A methionine on one helix of the target lies where the first two helices of a small designed binder come together, with a loop to one side of it and acidic side chains to the other. The target is an archaeal GINS subunit domain-containing protein, possibly a single domain of it, and the binder is a 91-residue minibinder. All structures and binding outcomes here come from computation, and none has been measured.

Target sequence: MTQEKDMTKVYEKLKKKHGLPDLNELDKEFNIGKLEETDLVLRFVVSKMSERLEQVSKILGDLIQPENNLSNMYEAEAFTDDEKKKIFELFKKLSYHHTQLVINDFEHSEDSAAELIKKTYKEWLEQKKEFLKILDKIKEAWKKETKSRLELGYFG

Starting design: SILEELFKHHAQYLRARFIVWEYAPDDKEVRKKYENLKKAYSAALRFVVRVQNAGIDLDANPKVRKKFKELSDEYNKRYGEAQEALNKVLN

Folding the sequences together gives this model.
Amino acid sequence: MTQEKDMTKVYEKLKKKHGLPDLNELDKEFNIGKLEETDLVLRFVVSKMSERLEQVSKILGDLIQPENNLSNMYEAEAFTDDEKKKIFELFKKLSYHHTQLVINDFEHSEDSAAELIKKTYKEWLEQKKEFLKILDKIKEAWKKETKSRLELGYFG
Amino acid sequence: SILEELFKHHAQYLRARFIVWEYAPDDKEVRKKYENLKKAYSAALRFVVRVQNAGIDLDANPKVRKKFKELSDEYNKRYGEAQEALNKVLN
Repeated sequence: MTQEKDMTKVYEKLKKKHGLPDLNELDKEFNIGKLEETDLVLRFVVSKMSERLEQVSKILGDLIQPENNLSNMYEAEAFTDDEKKKIFELFKKLSYHHTQLVINDFEHSEDSAAELIKKTYKEWLEQKKEFLKILDKIKEAWKKETKSRLELGYFG
Repeated sequence: SILEELFKHHAQYLRARFIVWEYAPDDKEVRKKYENLKKAYSAALRFVVRVQNAGIDLDANPKVRKKFKELSDEYNKRYGEAQEALNKVLN
């Protein structure tokens, strides 16, 4: 029978050592889930944060450069050029954080991981507010399309 | 195909946006022509999205083809005007 480690206690020691955020708060934002196994607990946390930032960055990037995807092209036109410039600034900030998290995943430094987790979490809490407003405008654009589609009787 | 033509307009529009943002962001004439191009692109895009989401065949429907040709012709006119304005500024 293998003995399970209490990985929550491992995280609590690292939290005290480095001043990390509460694990439950990180889990709310980044879907950390169950901590398993490893001597590299902070690497696991970094990888989950990287996954969320990649997802968000992809959504923002598709609004700026929606390649030949009709849905992305439509969503992008819900925003003015000034709004797209602000979306691009947010995209750059999140891409910088994502790249730092990826570099740390190759380097395996606990001290570097701890600093990235703290910095990225703090900045994400502000950036999330802007991101959610962007998602709301996408939702409203599709709501308008549904109403407009009902008016296509002449063509169909 | 209507989608192929729309994707051509999309690529042209994105390149024009980049040039305006980087080289002529404050030129009044360029901005006016660019905004006209953006409106024409957006009109063509919204029309195609609405028709396709309604389940109407884009290329087989004569009324759709006629309307898209009108939107595409307007886009091409505005694209030419925007290119002319940009060329004057960039030499």

The methionine is the target's Met73. At the start, binder helix 1 lies against it and the loop around Pro66. Helix 2 runs past the target's Asp81, Glu77, Tyr74 and Leu70 toward Glu145, while helix 3 meets the target's Phe155.

Carrying Arg46Tyr, the modelled complex appears more stable than the starting one. The arginine in binder helix 2 only grazes the target's Tyr74, whereas the tyrosine packs against Tyr74 and Glu77 and hydrogen-bonds to the Glu77 backbone. A rigid ring with a polar tip probably suits this partly aromatic, partly polar surface. This becomes the best design so far.

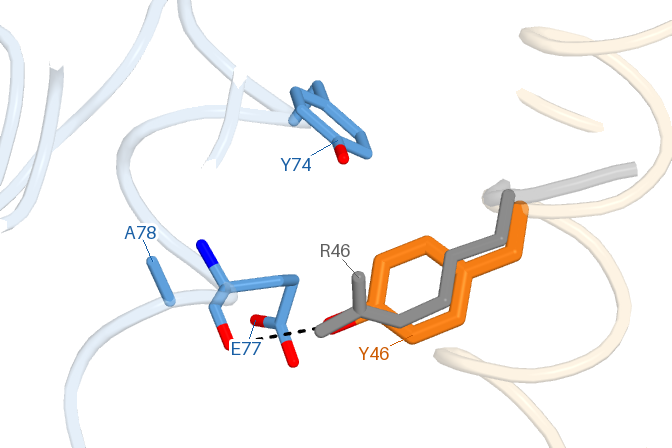
Arg46Tyr beside the target's Tyr74, Glu77 and Ala78, with the old side chain gray, the new one orange and target residues blue. Here and below, any dashes link polar atoms that lie close in one sampled model; the text goes by what most predictions agree on, which may be fewer bonds.

In the Lys38Arg variant, predicted recognition of the target is poorer. The lysine in helix 2 forms a salt bridge with the target's Asp81, but the arginine pairs with Glu77 instead. Keeping the charge is evidently not enough, perhaps because its placement beside Asp81 matters. Lys38 stays.

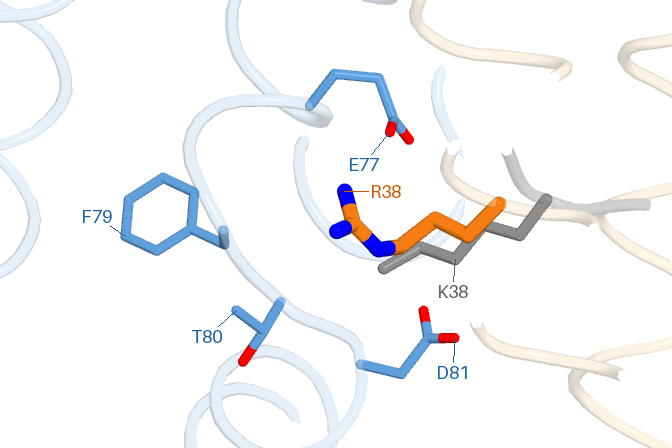
Lys38Arg with the target's Glu77, Phe79, Thr80 and Asp81.

Introduce Leu45Phe and the prediction is a steep decline in binding. The leucine in helix 2 rests on the target's Met73 and Glu77. Phenylalanine also reaches Tyr74, but farther along the helix, binder Val48 loses the target's Leu70 and binder Arg50 its packing on Ser148. The ring may be too bulky to let the helix settle, and it is dropped.

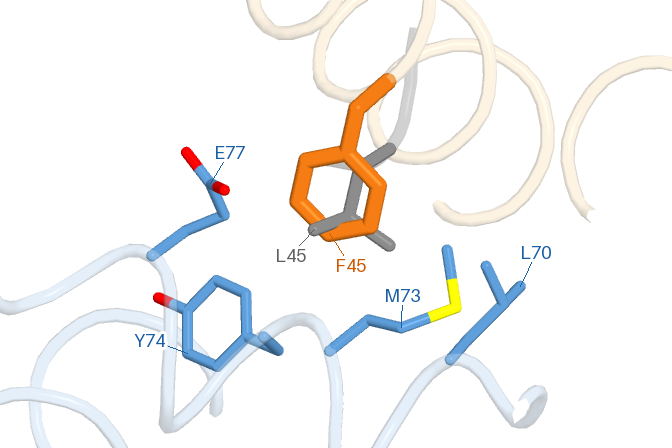
Leu45Phe among the target's Leu70, Met73, Tyr74 and Glu77.

With His10Asn, the computed complex appears about as stable as the best design so far. The histidine in helix 1 packs on the target's Pro66 and Met73 and hydrogen-bonds to Asn68 and the Pro66 backbone. Asparagine retains only the Met73 contact, but binder Leu14 now meets Pro66, which may compensate. The mutation is not adopted here.

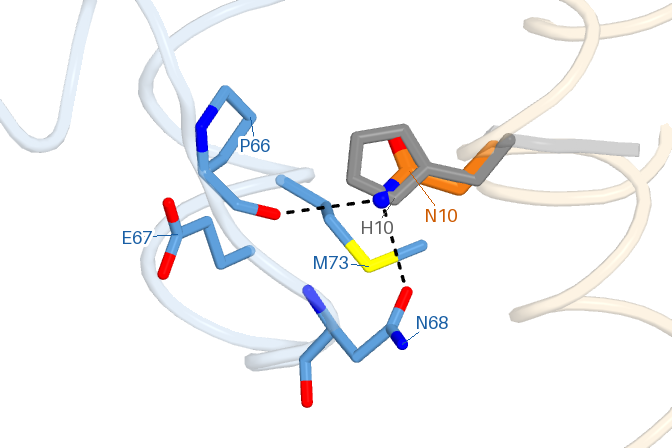
His10Asn near the target's Pro66, Glu67, Asn68 and Met73.

In the His10Asn + Ser42Gln variant, recognition is predicted to be better. Asn10 again touches only the target's Met73. In helix 2, glutamine preserves the serine's hydrogen bond to the target's Glu77 and adds packing against it, as does binder Tyr13. Since His10Asn alone is neutral, the gain points to Gln42, at least in this combination. Both mutations are carried forward.

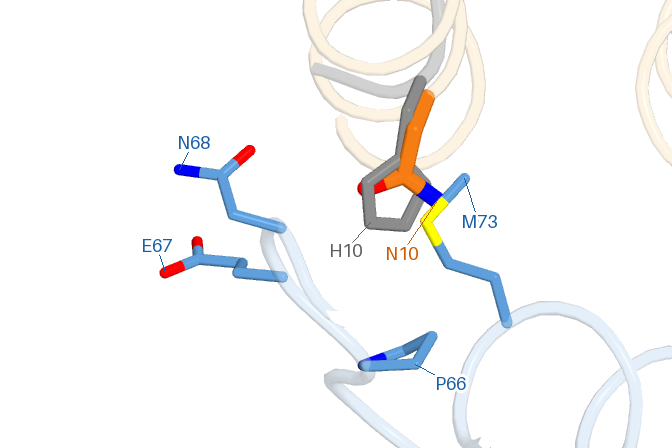
His10Asn, from the paired design, with the target's Pro66, Glu67, Asn68 and Met73.

Introduce Tyr13Phe + Leu45Ala and expected binding falls sharply. Without its hydroxyl, residue 13 in helix 1 cannot hydrogen-bond to the target's Glu77 and nearly loses touch with it. Alanine at 45 gives up the leucine's packing on Glu77 and hardly reaches Met73. Either loss could be responsible, and neither mutation is kept.

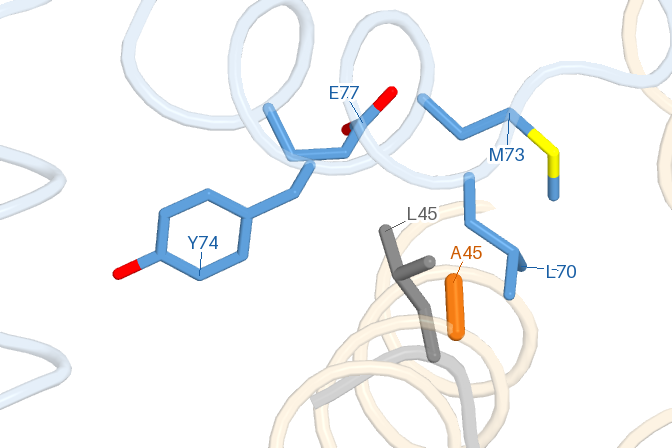
Leu45Ala facing the target's Leu70, Met73, Tyr74 and Glu77.

Carrying Arg50His, the complex is predicted to be about as stable as the best design so far. The arginine in helix 2 lies against the target's Ser148 and Leu152. Histidine keeps Ser148 and exchanges Leu152 for packing and a hydrogen bond with Glu145. The trade seems even, and Arg50 remains.

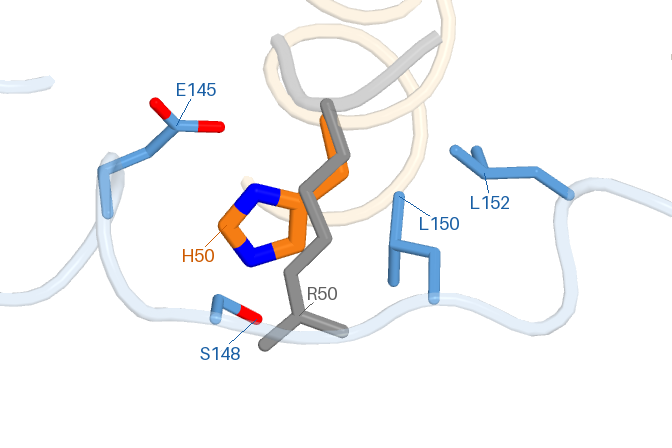
Arg50His with the target's Glu145, Ser148, Leu150 and Leu152.

In the Phe18Trp + Leu45Ile variant, modelled recognition improves. Phe18 in helix 1 has no lasting contact with the target, but the larger tryptophan packs on its Ile64 and Phe88 and hydrogen-bonds to Gln65. Isoleucine at 45 holds on to the target's Met73 and shifts from Glu77 to Tyr74, a more natural partner for a hydrocarbon side chain.

Elsewhere, binder Asn10 gains hydrogen bonds to the backbone of the target's Pro66 and Asn68, and binder Trp21 gains one to Asp81, while binder Tyr13 lets go of Glu77. The credit cannot be divided between the mutations, and together they give the new best design so far.

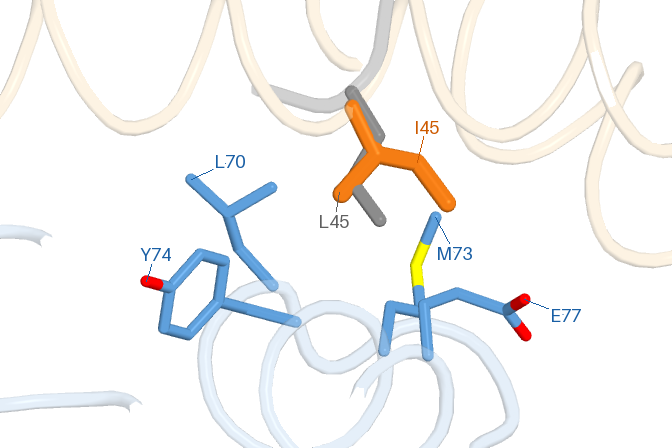
Leu45Ile among the target's Leu70, Met73, Tyr74 and Glu77.

Introduce Phe7Met + Asn53Ser and there is no clear shift in predicted binding. In helix 1, methionine keeps the phenylalanine's contacts with the target's Asn68 and Met73 and swaps Asn69 for Leu70. In helix 2, serine still hydrogen-bonds to the target's Glu145 but no longer packs on it. Each plausibly does most of its predecessor's job, and neither is adopted.

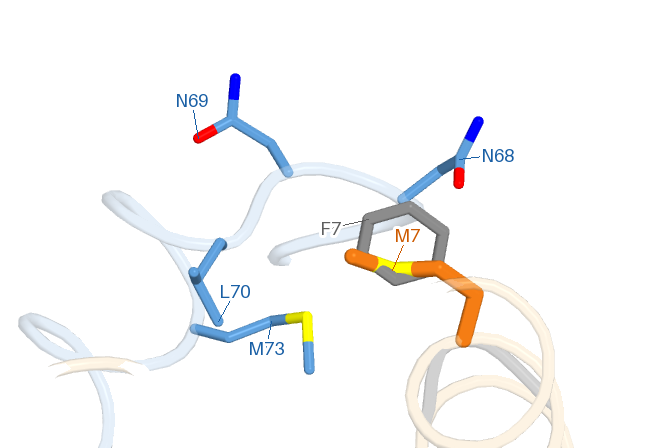
Phe7Met beside the target's Asn68, Asn69, Leu70 and Met73.

Carrying Leu14Phe + Tyr46Asn, the modelled complex appears far less stable than the best design so far. Leu14 in helix 1 packs on the target's Gln65 and Pro66, the phenylalanine on Pro66 alone. Asparagine at 46 merely brushes the target's Tyr74 and forfeits the tyrosine's hold on Glu77. Binder Asn10 and Trp21 also lose their hydrogen bonds to the target. The result fits the earlier value of Tyr46, though Phe14 may share the blame, and the pair is discarded.

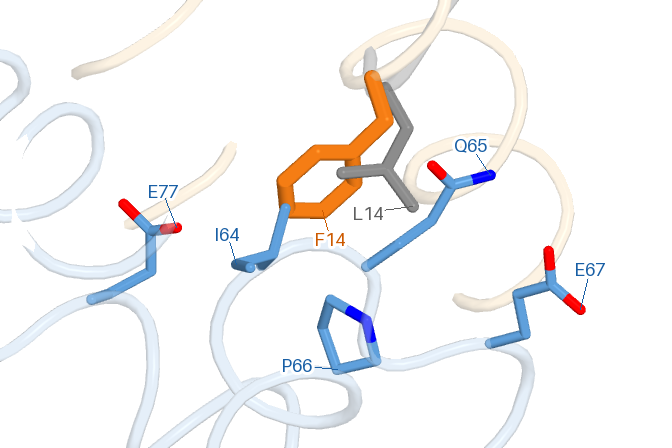
Leu14Phe with the target's Ile64, Gln65, Pro66, Glu67 and Glu77.

In the Leu3Met variant, predicted recognition is intact. Near the start of helix 1, methionine packs on the target's Leu70, which the leucine scarcely reaches. A contact this peripheral apparently adds little, and Leu3 stays.

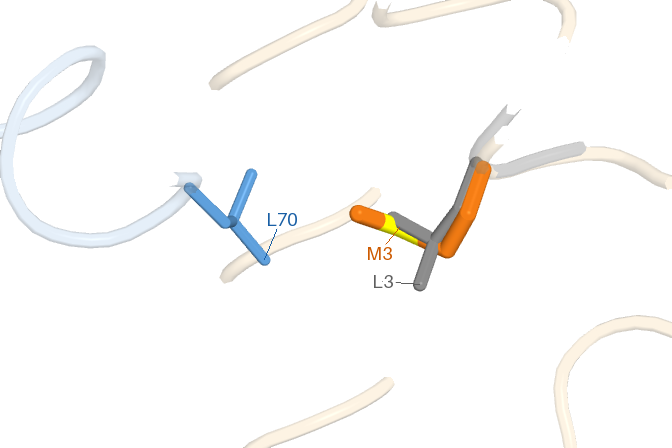
Leu3Met next to the target's Leu70.

Introduce Asn10Leu + Ala54Phe and computed binding declines. Leucine packs on the target's Pro66 and Met73, but its side chain cannot replace the asparagine's hydrogen bonds to the loop backbone. In helix 2, phenylalanine turns the alanine's faint contact with the target's Arg149 and Leu152 into packing, while binder Asn53 stops packing on Glu145. The added nonpolar surface may not repay the lost bonds, although neither mutation is tested alone. Both are dropped.

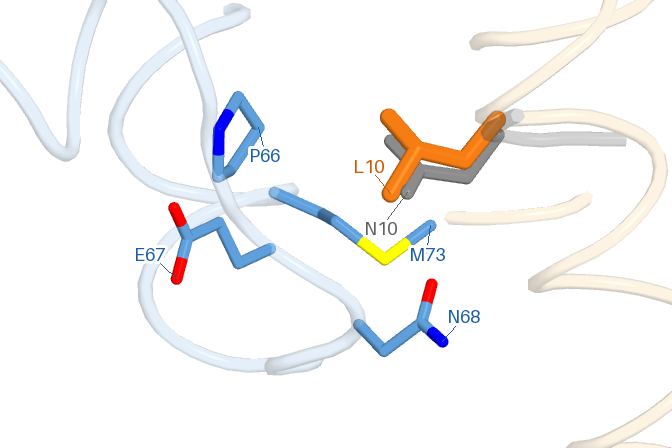
Asn10Leu near the target's Pro66, Glu67, Asn68 and Met73.

With Asn10Leu + Leu14Gln, the predicted complex appears less stable than the best design so far. Leu10 again trades backbone hydrogen bonds for packing on the target's Pro66. The polar Gln14 only skims the target's Ile64, Gln65 and Pro66, where leucine packed on the latter two. Suspicion falls on Leu10, common to both designs, but Gln14 could also contribute. Neither is retained.

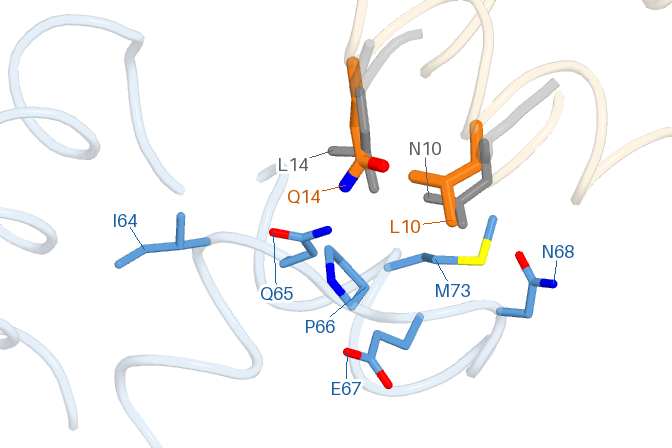
Asn10Leu + Leu14Gln along the target's Ile64, Gln65, Pro66, Glu67, Asn68 and Met73.

In the Asn53Lys variant, recognition is expected to be much the same. Lysine packs on the target's Glu145 but loses the asparagine's hydrogen bond, and no salt bridge forms despite the opposite charges. That hydrogen bond seems dispensable, but with nothing gained, Asn53 stays.

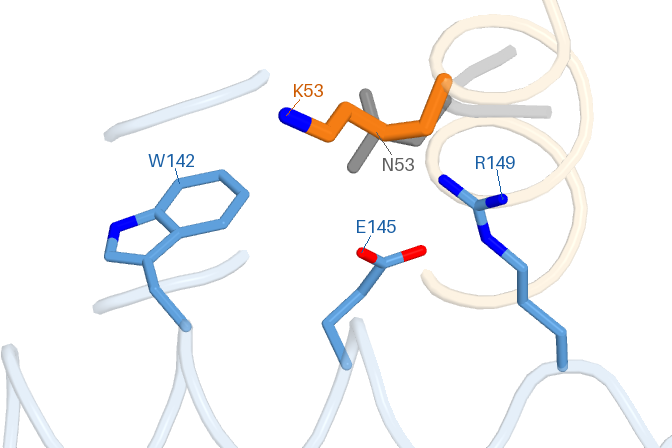
Asn53Lys with the target's Trp142, Glu145 and Arg149.

Introduce Leu6Phe + Lys38Ser and the prediction is weaker binding. In helix 1, phenylalanine adds the target's Leu70 to the leucine's contact with Met73, but binder Asn10 loses its bonds to the loop backbone. Serine at 38 gives up the salt bridge to the target's Asp81 and finds no other partner. That bridge is also absent in the poorer Lys38Arg design, though either mutation could do the harm here. The pair is set aside.

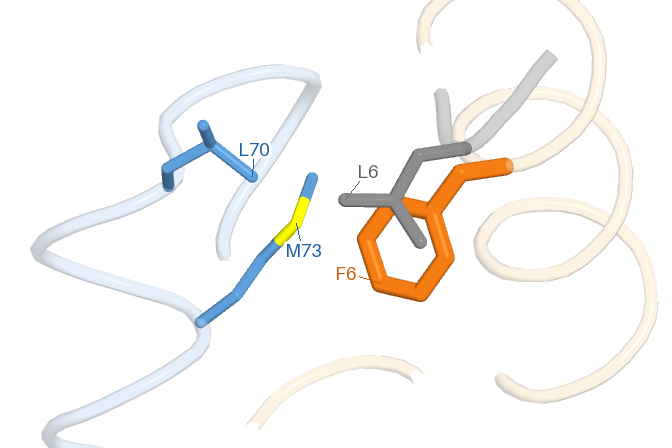
Leu6Phe against the target's Leu70 and Met73.

Carrying Lys33Arg + Asn53Met, the computed complex appears about as stable as the best design so far. Residue 33 in helix 2 makes no persistent contact with the target in either form. Methionine at 53 leaves the target's Glu145 and packs on Arg149, a further sign that this position is permissive. Neither mutation is carried forward.

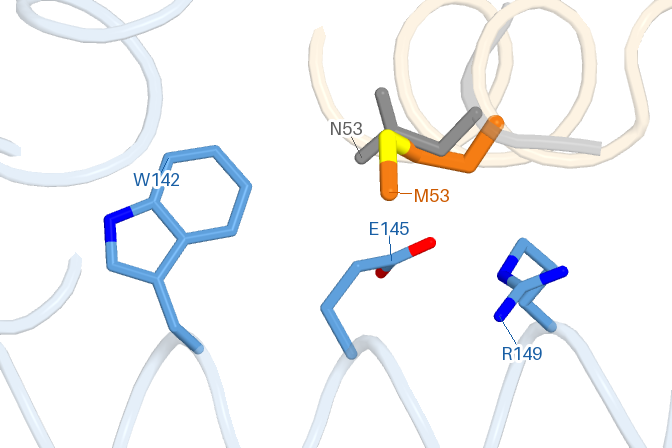
Asn53Met with the target's Trp142, Glu145 and Arg149.

In the Gln42Gly variant, modelled recognition is essentially intact. Glycine loses the glutamine's hydrogen bond and packing with the target's Glu77, while binder Ile45 now packs on that residue. This may compensate, but the contacts do not fully explain why a side chain that seemed helpful earlier can now be spared. Gln42 is retained.

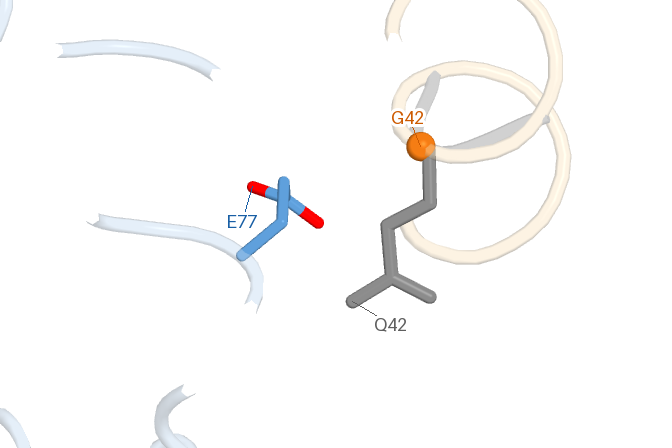
Gln42Gly beside the target's Glu77.

Introduce Leu6Trp and predicted binding declines. Despite its size, tryptophan makes only glancing contact with the target's Leu70 and Met73, whereas leucine packs on Met73. Binder Asn10 loses its bond to the target's Asn68 backbone, and binder Ile45 loses Tyr74. The ring probably fits poorly and unsettles its neighbours, so Leu6 stays.

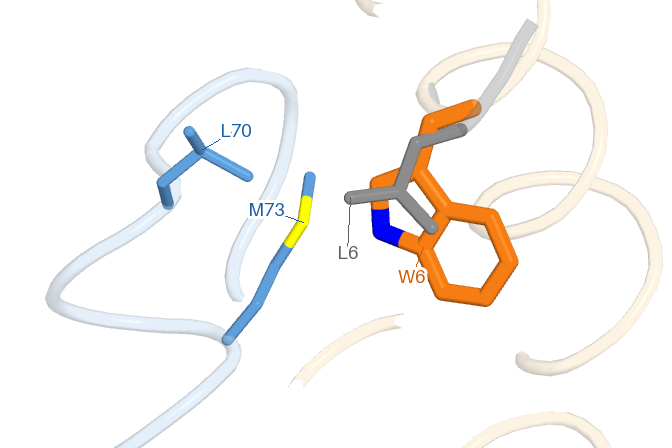
Leu6Trp facing the target's Leu70 and Met73.

The best design overall carries His10Asn + Phe18Trp + Ser42Gln + Leu45Ile + Arg46Tyr. It is predicted to bind far better than the starting design, and its interface is modelled with confidence.

Final design: SILEELFKHNAQYLRARWIVWEYAPDDKEVRKKYENLKKAYQAAIYFVVRVQNAGIDLDANPKVRKKFKELSDEYNKRYGEAQEALNKVLN

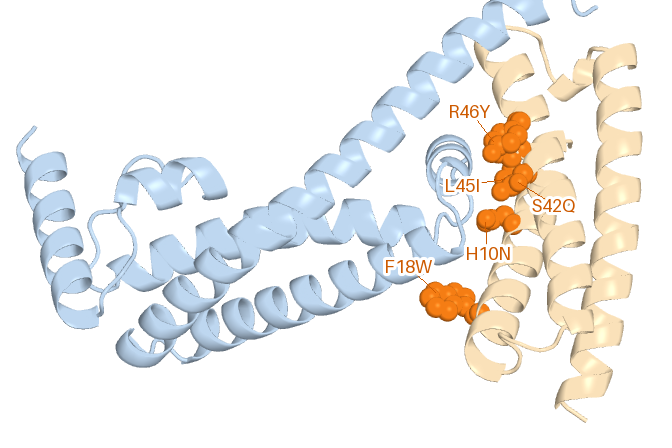
The whole final complex, with the target pale blue, the binder pale orange and the side chains that differ from the start as orange spheres.

Against this target, the predictions favor medium-sized aliphatic side chains on Met73: leucine at binder position 6, and isoleucine or leucine at 45. They favor aromatic rings with a hydrogen-bonding group on the flanks, namely Tyr46 against the target's Tyr74 and Glu77, and Trp18, tested only with Ile45, against its Ile64, Gln65 and Phe88. The target's loop around Pro66 seems best served by a polar residue at binder position 10 with leucine at 14, and its Asp81 by the binder's Lys38.

Binder positions 3, 7, 42, 50 and 53 tolerate the alternatives tried. The predictions argue against tryptophan at 6, phenylalanine at 45 and arginine at 38. On the evidence of paired mutations only, they also discourage leucine at 10 and small side chains at 38, 45 or 46.